# Designing a minibinder for a thioredoxin domain-containing protein

The target was a thioredoxin domain-containing protein from Panagrolaimidae.

Target sequence, possibly one domain of the protein: MSFFRSAASGVRSLFSATRGTTPPRVSTPPTIQKQTRRYCDEAPEHKIICIEDYDQFRDAVLNSSYPVLVAFHADWSGPCQMYIPRVENAAMHYDLLTVAKVNIDYCSDVAQEYGVENVPTLISFNHGEEISRSEGVLEEDNLYNLCEHIIEHVHQ

Starting binder: SERERRIRYLREEIALGEEVADDLKAIMMGYWNNGNSVPKFLQRWRREVHRELKKTRRQLREALQ

In silico complex, binder last:
Amino acid sequence: MSFFRSAASGVRSLFSATRGTTPPRVSTPPTIQKQTRRYCDEAPEHKIICIEDYDQFRDAVLNSSYPVLVAFHADWSGPCQMYIPRVENAAMHYDLLTVAKVNIDYCSDVAQEYGVENVPTLISFNHGEEISRSEGVLEEDNLYNLCEHIIEHVHQ
Amino acid sequence: SERERRIRYLREEIALGEEVADDLKAIMMGYWNNGNSVPKFLQRWRREVHRELKKTRRQLREALQ
Repeated sequence: MSFFRSAASGVRSLFSATRGTTPPRVSTPPTIQKQTRRYCDEAPEHKIICIEDYDQFRDAVLNSSYPVLVAFHADWSGPCQMYIPRVENAAMHYDLLTVAKVNIDYCSDVAQEYGVENVPTLISFNHGEEISRSEGVLEEDNLYNLCEHIIEHVHQ
Repeated sequence: SERERRIRYLREEIALGEEVADDLKAIMMGYWNNGNSVPKFLQRWRREVHRELKKTRRQLREALQ
């Protein structure tokens, strides 16, 4: 029995246990948000990055010449839907700051290595070293304070 | 041929895995929509499904080369 056949059986049992609605028969749920690359028009190519595997994480985050704010998220998380765009927007005010988005389901190896089990979570990096982390949704003022802190760390 | 059978098998496995991942997402969104926290075992399970999908997609790419 393949992994996916066993998993499909388990999911069917779970639907019965949850007494939940059967999900729609679409390969993708109604779009939460198609990510548009609008920030690329004014920002360097390294400004907003979607991380899809560990090799890309290493190259874009650990080997970056710029400080990187890593945003861990999931497409099933409502808070992430509103928060991640706000993180991107705040970071756009800081020329040196890169945002790297990591989906914890697609990049579970990255999430596991840094012990990220709750989303949203922000972890800031400079020259491959973690500077700080923040779990949950930050209020806008605190989000800007975080960005300022990262930039001050780099200049020192 | 044996190569063609392997490719067909891998494509069917990927399609099933994608369906499972979508079903898990719908269950997890159900918890959130009802004001409940998403159980950790569902989160781990969906991550495992995606990890297996990544491996299977790699195998398909190799079989096509």

All structures and outcomes here are computed predictions, not measurements, and real binding may differ.

Step 1. The first replacement was Tyr9 to Phe, in helix 1 of a binder that could not be placed reliably on the target. The predicted verdict was neutral. Removing the hydroxyl left the placement uncertain, and the starting design remained the template for further changes.

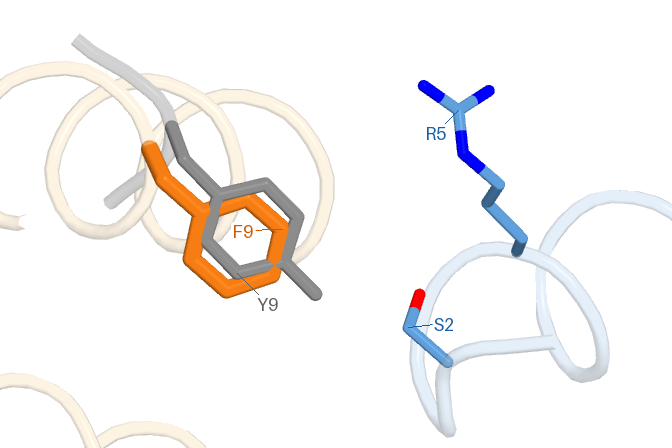
Tyr9 to Phe, with the old side chain in gray, the new one in orange and the target's Ser2 and Arg5 in blue. Dashes in these pictures mark polar contacts in a single prediction; the text goes by what most predictions agree on, which may be fewer bonds.

Step 2. Arg46 to Tyr changed a helix 2 residue with no dependable contacts. This variant was predicted to bind far better and became the template. Tyr46 hydrogen-bonded to the target's Asp75 and lay against its Trp76 and Asp105. Tyrosine probably suited this patch by offering both a ring for packing and a hydroxyl for the carboxylate.

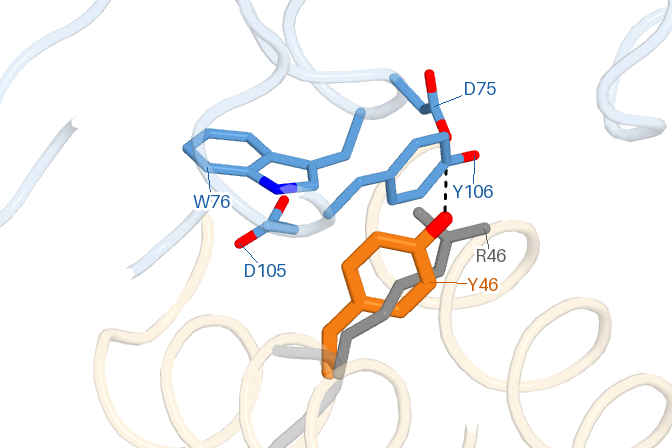
Arg46 to Tyr, with the target's Asp75, Trp76, Asp105 and Tyr106.

Step 3. Lys25 to Val replaced a helix 1 side chain that rested against the target's Asp75. The modelled interaction was greatly weakened, and the binder no longer had a clear placement. Valine lacks lysine's reach and positive charge and is less comfortable in a helix, any of which may have mattered.

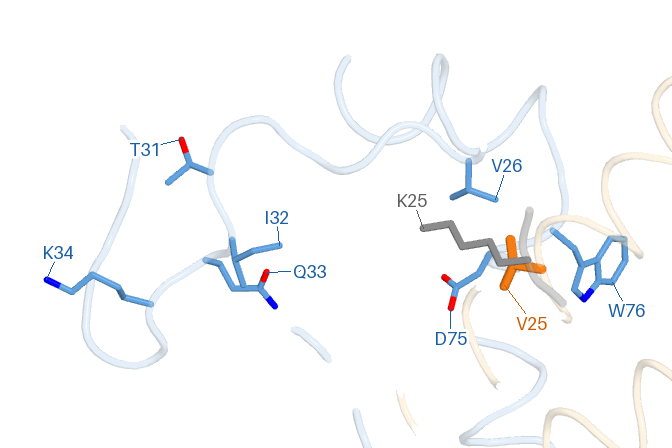
Lys25 to Val, with target residues including Gln33, Asp75 and Trp76.

Step 4. Tyr46 to Asn exchanged the residue touching the target's Asp75, Trp76 and Asp105 for a small amide. The outcome was a loss of predicted binding. Asn46 hydrogen-bonded to Asp105, but the ring's contacts disappeared, as did the salt bridge from the binder's Arg47 to Asp105. A hydrogen bond alone apparently could not stand in for tyrosine.

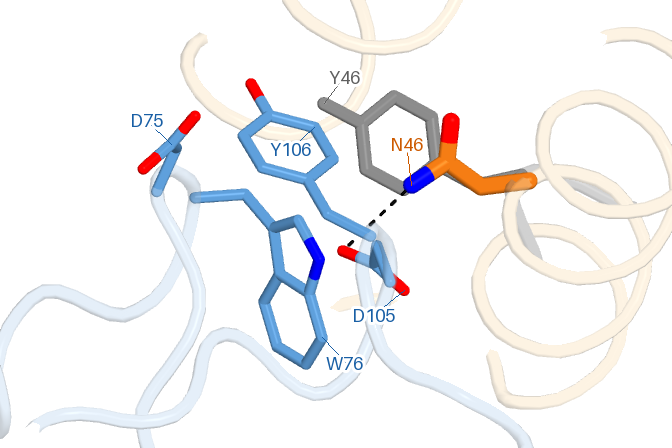
Tyr46 to Asn, with the target's Asp75, Trp76, Asp105 and Tyr106.

Step 5. Lys25 to Glu reversed the charge lying against the target's Asp75. The computed verdict was a large loss, with no reliable bound arrangement. Repulsion between the acids was plausible, although the similar result with neutral valine suggested that losing lysine was damaging in itself.

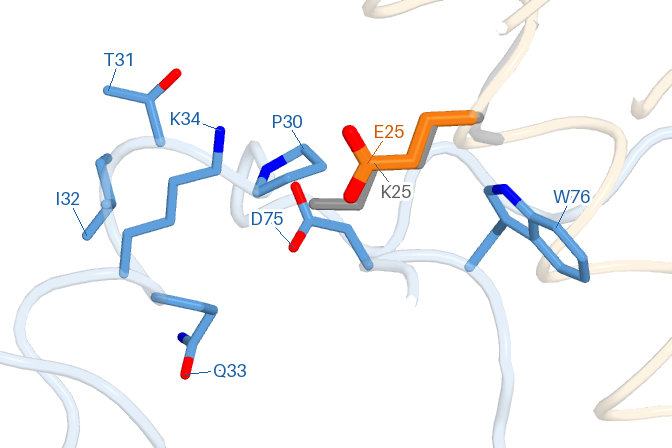
Lys25 to Glu, with target residues including Lys34, Asp75 and Trp76.

Step 6. Arg47 to Tyr and Arg57 to Glu came together in helix 2. Arg47 had formed a salt bridge with the target's Asp105 and touched its Ser108, while Arg57 had no consistent partner. The variant was predicted to bind far worse and could not be positioned with confidence. Removing positive charge near an acidic patch may have hurt, but neither replacement was tested alone.

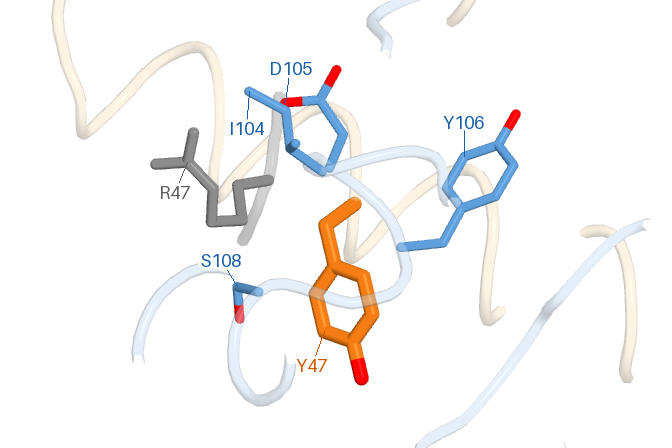
Arg47 to Tyr, with the target's Ile104, Asp105, Tyr106 and Ser108.

Step 7. Leu42 to Val shortened a helix 2 residue that only grazed the target's Leu14. The predicted interaction was much weaker, and the binder's placement became uncertain. So slight a contact hardly explained this. Leucine may have supported the binder's own fold better than valine, which branches close to the backbone.

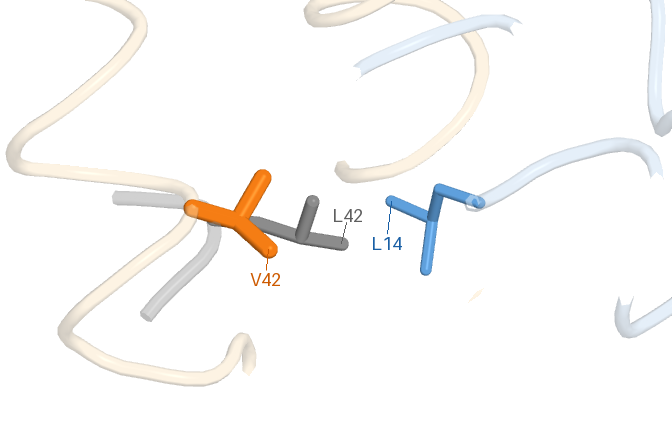
Leu42 to Val, with the target's Leu14.

Step 8. His50 to Met altered a helix 2 residue lying against the target's Asp105 and Tyr106. The outcome was no real change in expected binding, so the template kept histidine. Methionine touched the same partners. Added contacts, including those from the binder's Lys54 to the target's Tyr106 and Glu52 backbone, brought no evident benefit.

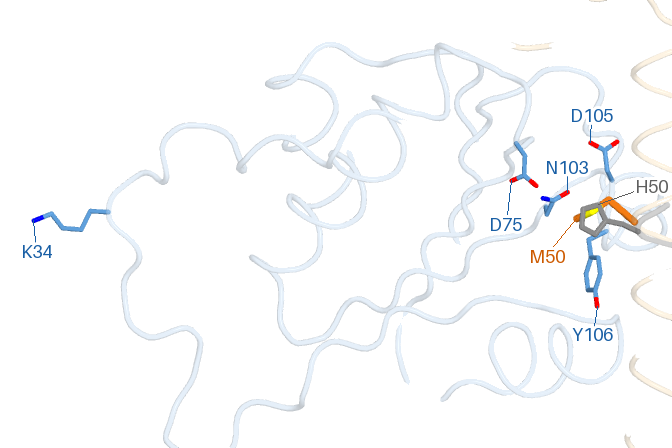
His50 to Met, with target residues including Asp105 and Tyr106.

Step 9. His50 to Phe put a larger, nonpolar ring in the same spot beside the target's Asp105 and Tyr106. The predicted verdict was a loss. Phe50 touched only Tyr106, and the binder's Arg47 packed against Asp105 but left the target's Ser108. A rigid phenyl ring perhaps fitted this partly polar surface less well than histidine or flexible methionine.

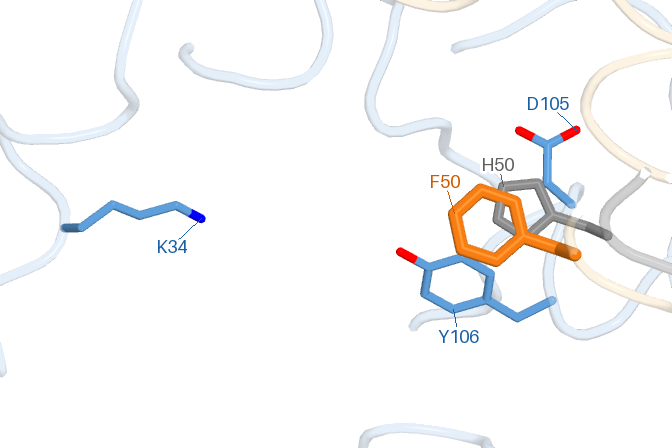
His50 to Phe, with the target's Lys34, Asp105 and Tyr106.

Step 10. Trp45 to Phe trimmed a helix 2 aromatic that sat on the target's Ala7, Gly10 and Val11. The variant was predicted to bind better and became the template. Phe45 met Ala7, Val11 and Leu14 on that target helix, and the binder's Phe41 and Leu42 also settled against Leu14. The smaller ring probably let these hydrophobic surfaces fit more closely.

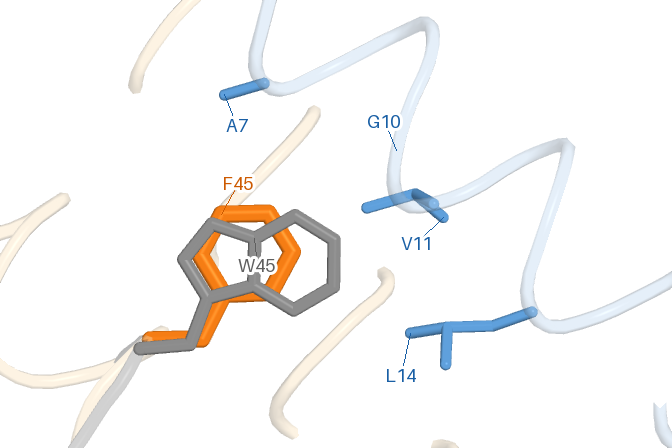
Trp45 to Phe, with the target's Ala7, Gly10, Val11 and Leu14.

Step 11. Glu48 to Ser was paired with His50 to Met in helix 2. In this template, Glu48 touched the target's Phe3, and His50 only its Tyr106. The modelled interaction was strengthened, and both replacements were carried forward. Ser48 scarcely reached Phe3, while Met50 met the target's Asp105 and Tyr106. The binder's Lys54 gained packing against the target's Asp53 and Tyr106, and the binder's Arg57 hydrogen-bonded to that tyrosine. A better fit around Tyr106 may have helped, but Met50 had been neutral on the earlier template and Ser48 was never tried alone, so the credit belonged to the pair.

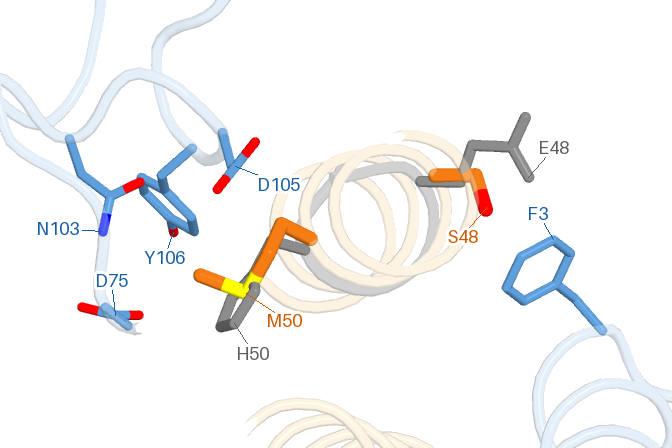
Glu48 to Ser and His50 to Met, with target residues including Phe3, Asp105 and Tyr106.

Step 12. Gly17 to Leu and Leu24 to Glu changed helix 1, where Gly17 brushed the target's Phe4 and Leu24 rested on its Val11. The outcome was a large loss of predicted binding. The binder shifted, and neither new residue found a steady partner. Its Leu16, Val20 and Asp23 came away from the target's Phe4, Ala7 and Val11, respectively. Added bulk, a charge on a hydrophobic face, or both could have been responsible.

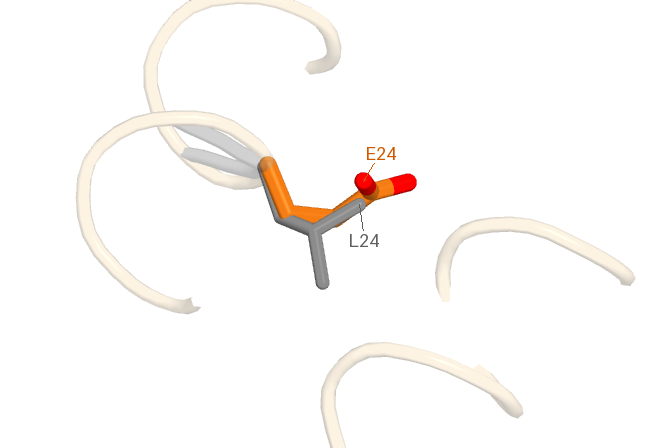
Leu24 to Glu, with the old binder overlaid on the new pose and no target residue near enough to draw.

Step 13. Arg51 to Tyr replaced a helix 2 residue with no lasting target contact. The computed verdict was a loss. Tyrosine found no partner either, so the contacts left this result unexplained.

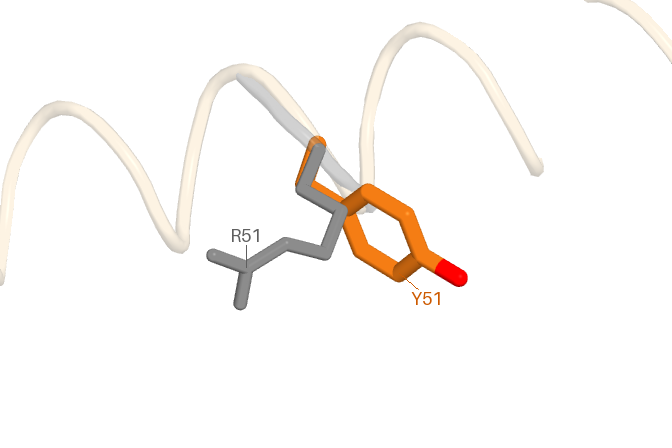
Arg51 to Tyr, with no target residue near enough to draw.

Step 14. Asn33 to Ala shortened a helix 1 residue that skimmed the target's Pro30. The variant was expected to bind better and became the template. Ala33 made no steady contact, but the binder's Met29 now reached the target's Gly78. The benefit was probably indirect, perhaps through alanine's greater preference for a helix.

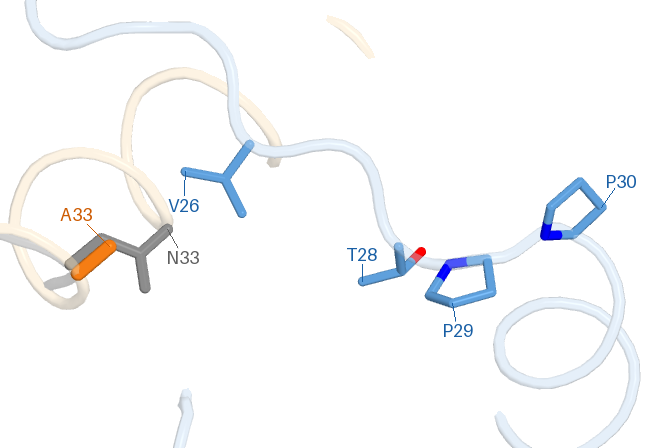
Asn33 to Ala, with the target's Val26, Thr28, Pro29 and Pro30.

Step 15. Trp32 to Gly removed a helix 1 ring that covered the target's Gly78 and Pro79. The predicted interaction was preserved, and the template stayed unchanged. The ring's contacts vanished, along with the binder's Met29 contact with Gly78 and its Asp23 salt bridge to the target's Arg25. These contacts apparently contributed little on balance.

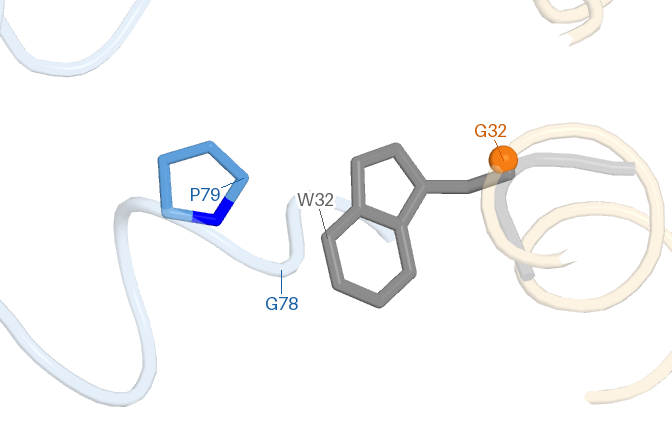
Trp32 to Gly, with the target's Gly78 and Pro79.

Step 16. Met29 to Gln put a polar group where helix 1 leaned on the target's Trp76 and Gly78. The outcome was a loss of modelled binding. Gln29 traded that packing for a hydrogen bond to the target's Asp75 backbone, and the binder's Lys54 lost its bond to the target's Glu52 backbone. Nonpolar contact with Trp76 seemed worth more than the new bond.

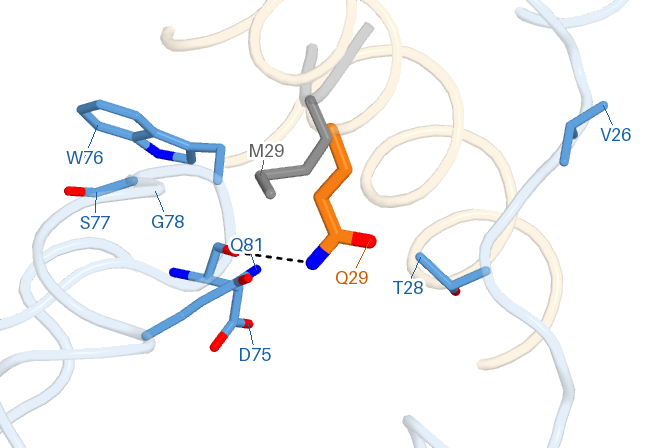
Met29 to Gln, with target residues including Asp75, Trp76 and Gly78.

Step 17. Lys25 to Glu was tried on the current template, where lysine still touched the target's Asp75. The predicted verdict was a large loss, again with no trustworthy placement. The gains elsewhere had apparently not made this lysine dispensable.

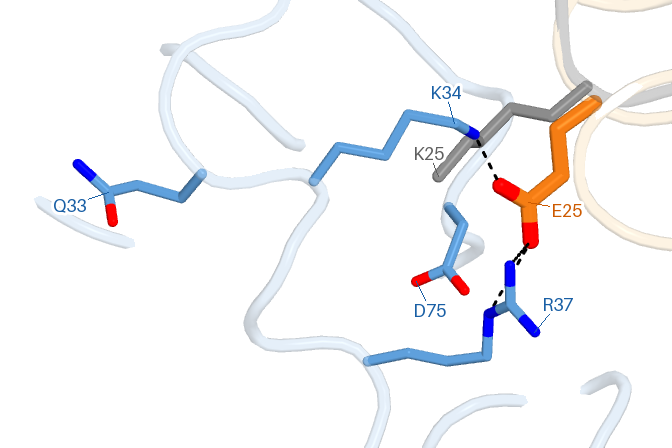
Lys25 to Glu, with the target's Gln33, Lys34, Arg37 and Asp75.

Step 18. Met28 to Tyr changed another helix 1 residue lying against the target's Trp76. The variant was predicted to bind far worse, and no dependable complex emerged. The space that held flexible methionine may have been unable to take a rigid ring with a polar tip.

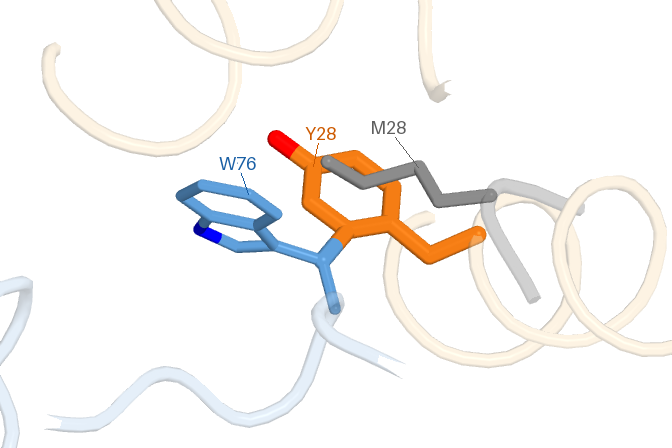
Met28 to Tyr, with the target's Trp76.

Step 19. Gly17 to Asn added a side chain where helix 1 only just met the target's Phe4. The computed interaction was weakened. Asn17 hydrogen-bonded to the target's Ser2, and the binder shifted. Its Glu13 lost Ser2 and Phe4, and its Leu16 lost Phe4, which instead met the binder's Phe45, Ser48 and Val49. Glycine may have left room for Phe4, which would also fit the shift in step 12.

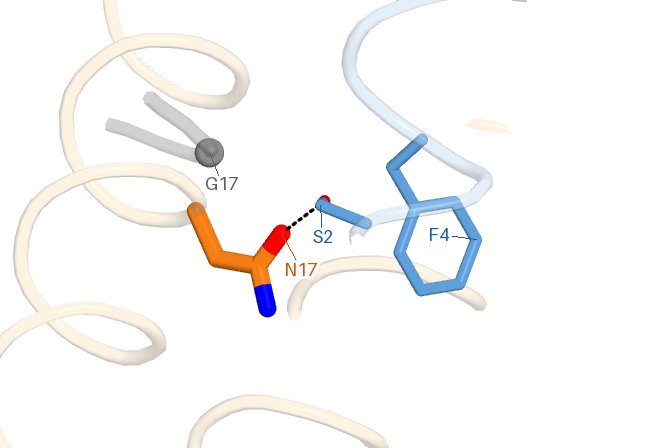
Gly17 to Asn, with the target's Ser2 and Phe4.

The best design was the template from step 14, carrying Asn33 to Ala, Trp45 to Phe, Arg46 to Tyr, Glu48 to Ser and His50 to Met. It had a confidently modelled interface and was predicted to bind far better than the start.

Final binder: SERERRIRYLREEIALGEEVADDLKAIMMGYWANGNSVPKFLQRFYRSVMRELKKTRRQLREALQ

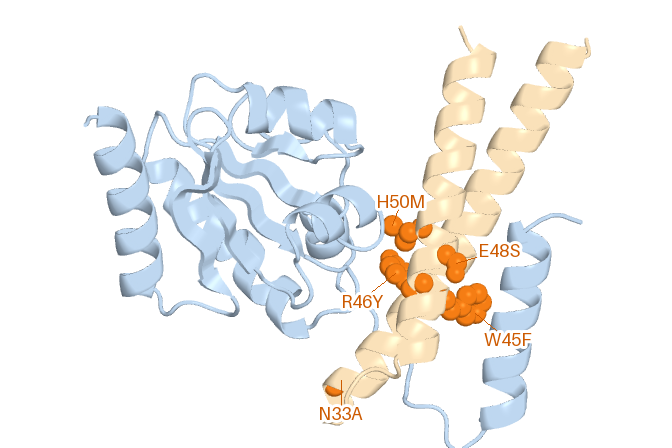
The final complex, with the target in pale blue, the binder in pale orange and side chains that differ from the start as orange spheres.

Around the target's Asp75, Trp76, Asp105 and Tyr106, the predictions favored a binder with tyrosine at 46, lysine at 25 and flexible, nonpolar methionines at 28 and 29. The binder's Arg47 supplied a salt bridge, while its Lys54 and Arg57 reached Tyr106, though none of these three was changed alone. Methionine at 50 was favored together with serine at 48.

Along the target's helix from Phe3 to Phe15, the predictions favored a close, largely hydrophobic fit. On the binder, this meant phenylalanine over tryptophan at 45, leucine at 42 and glycine at 17, with Leu16, Val20, Leu24, Ile27 and Phe41 lining the contact. Just off the interface, they preferred alanine at 33 and arginine at 51.

The predictions argued against giving up the binder's Lys25 or Tyr46, placing tyrosine at 28 or phenylalanine at 50, crowding position 17, or trading packing against the target's Trp76 for a lone hydrogen bond.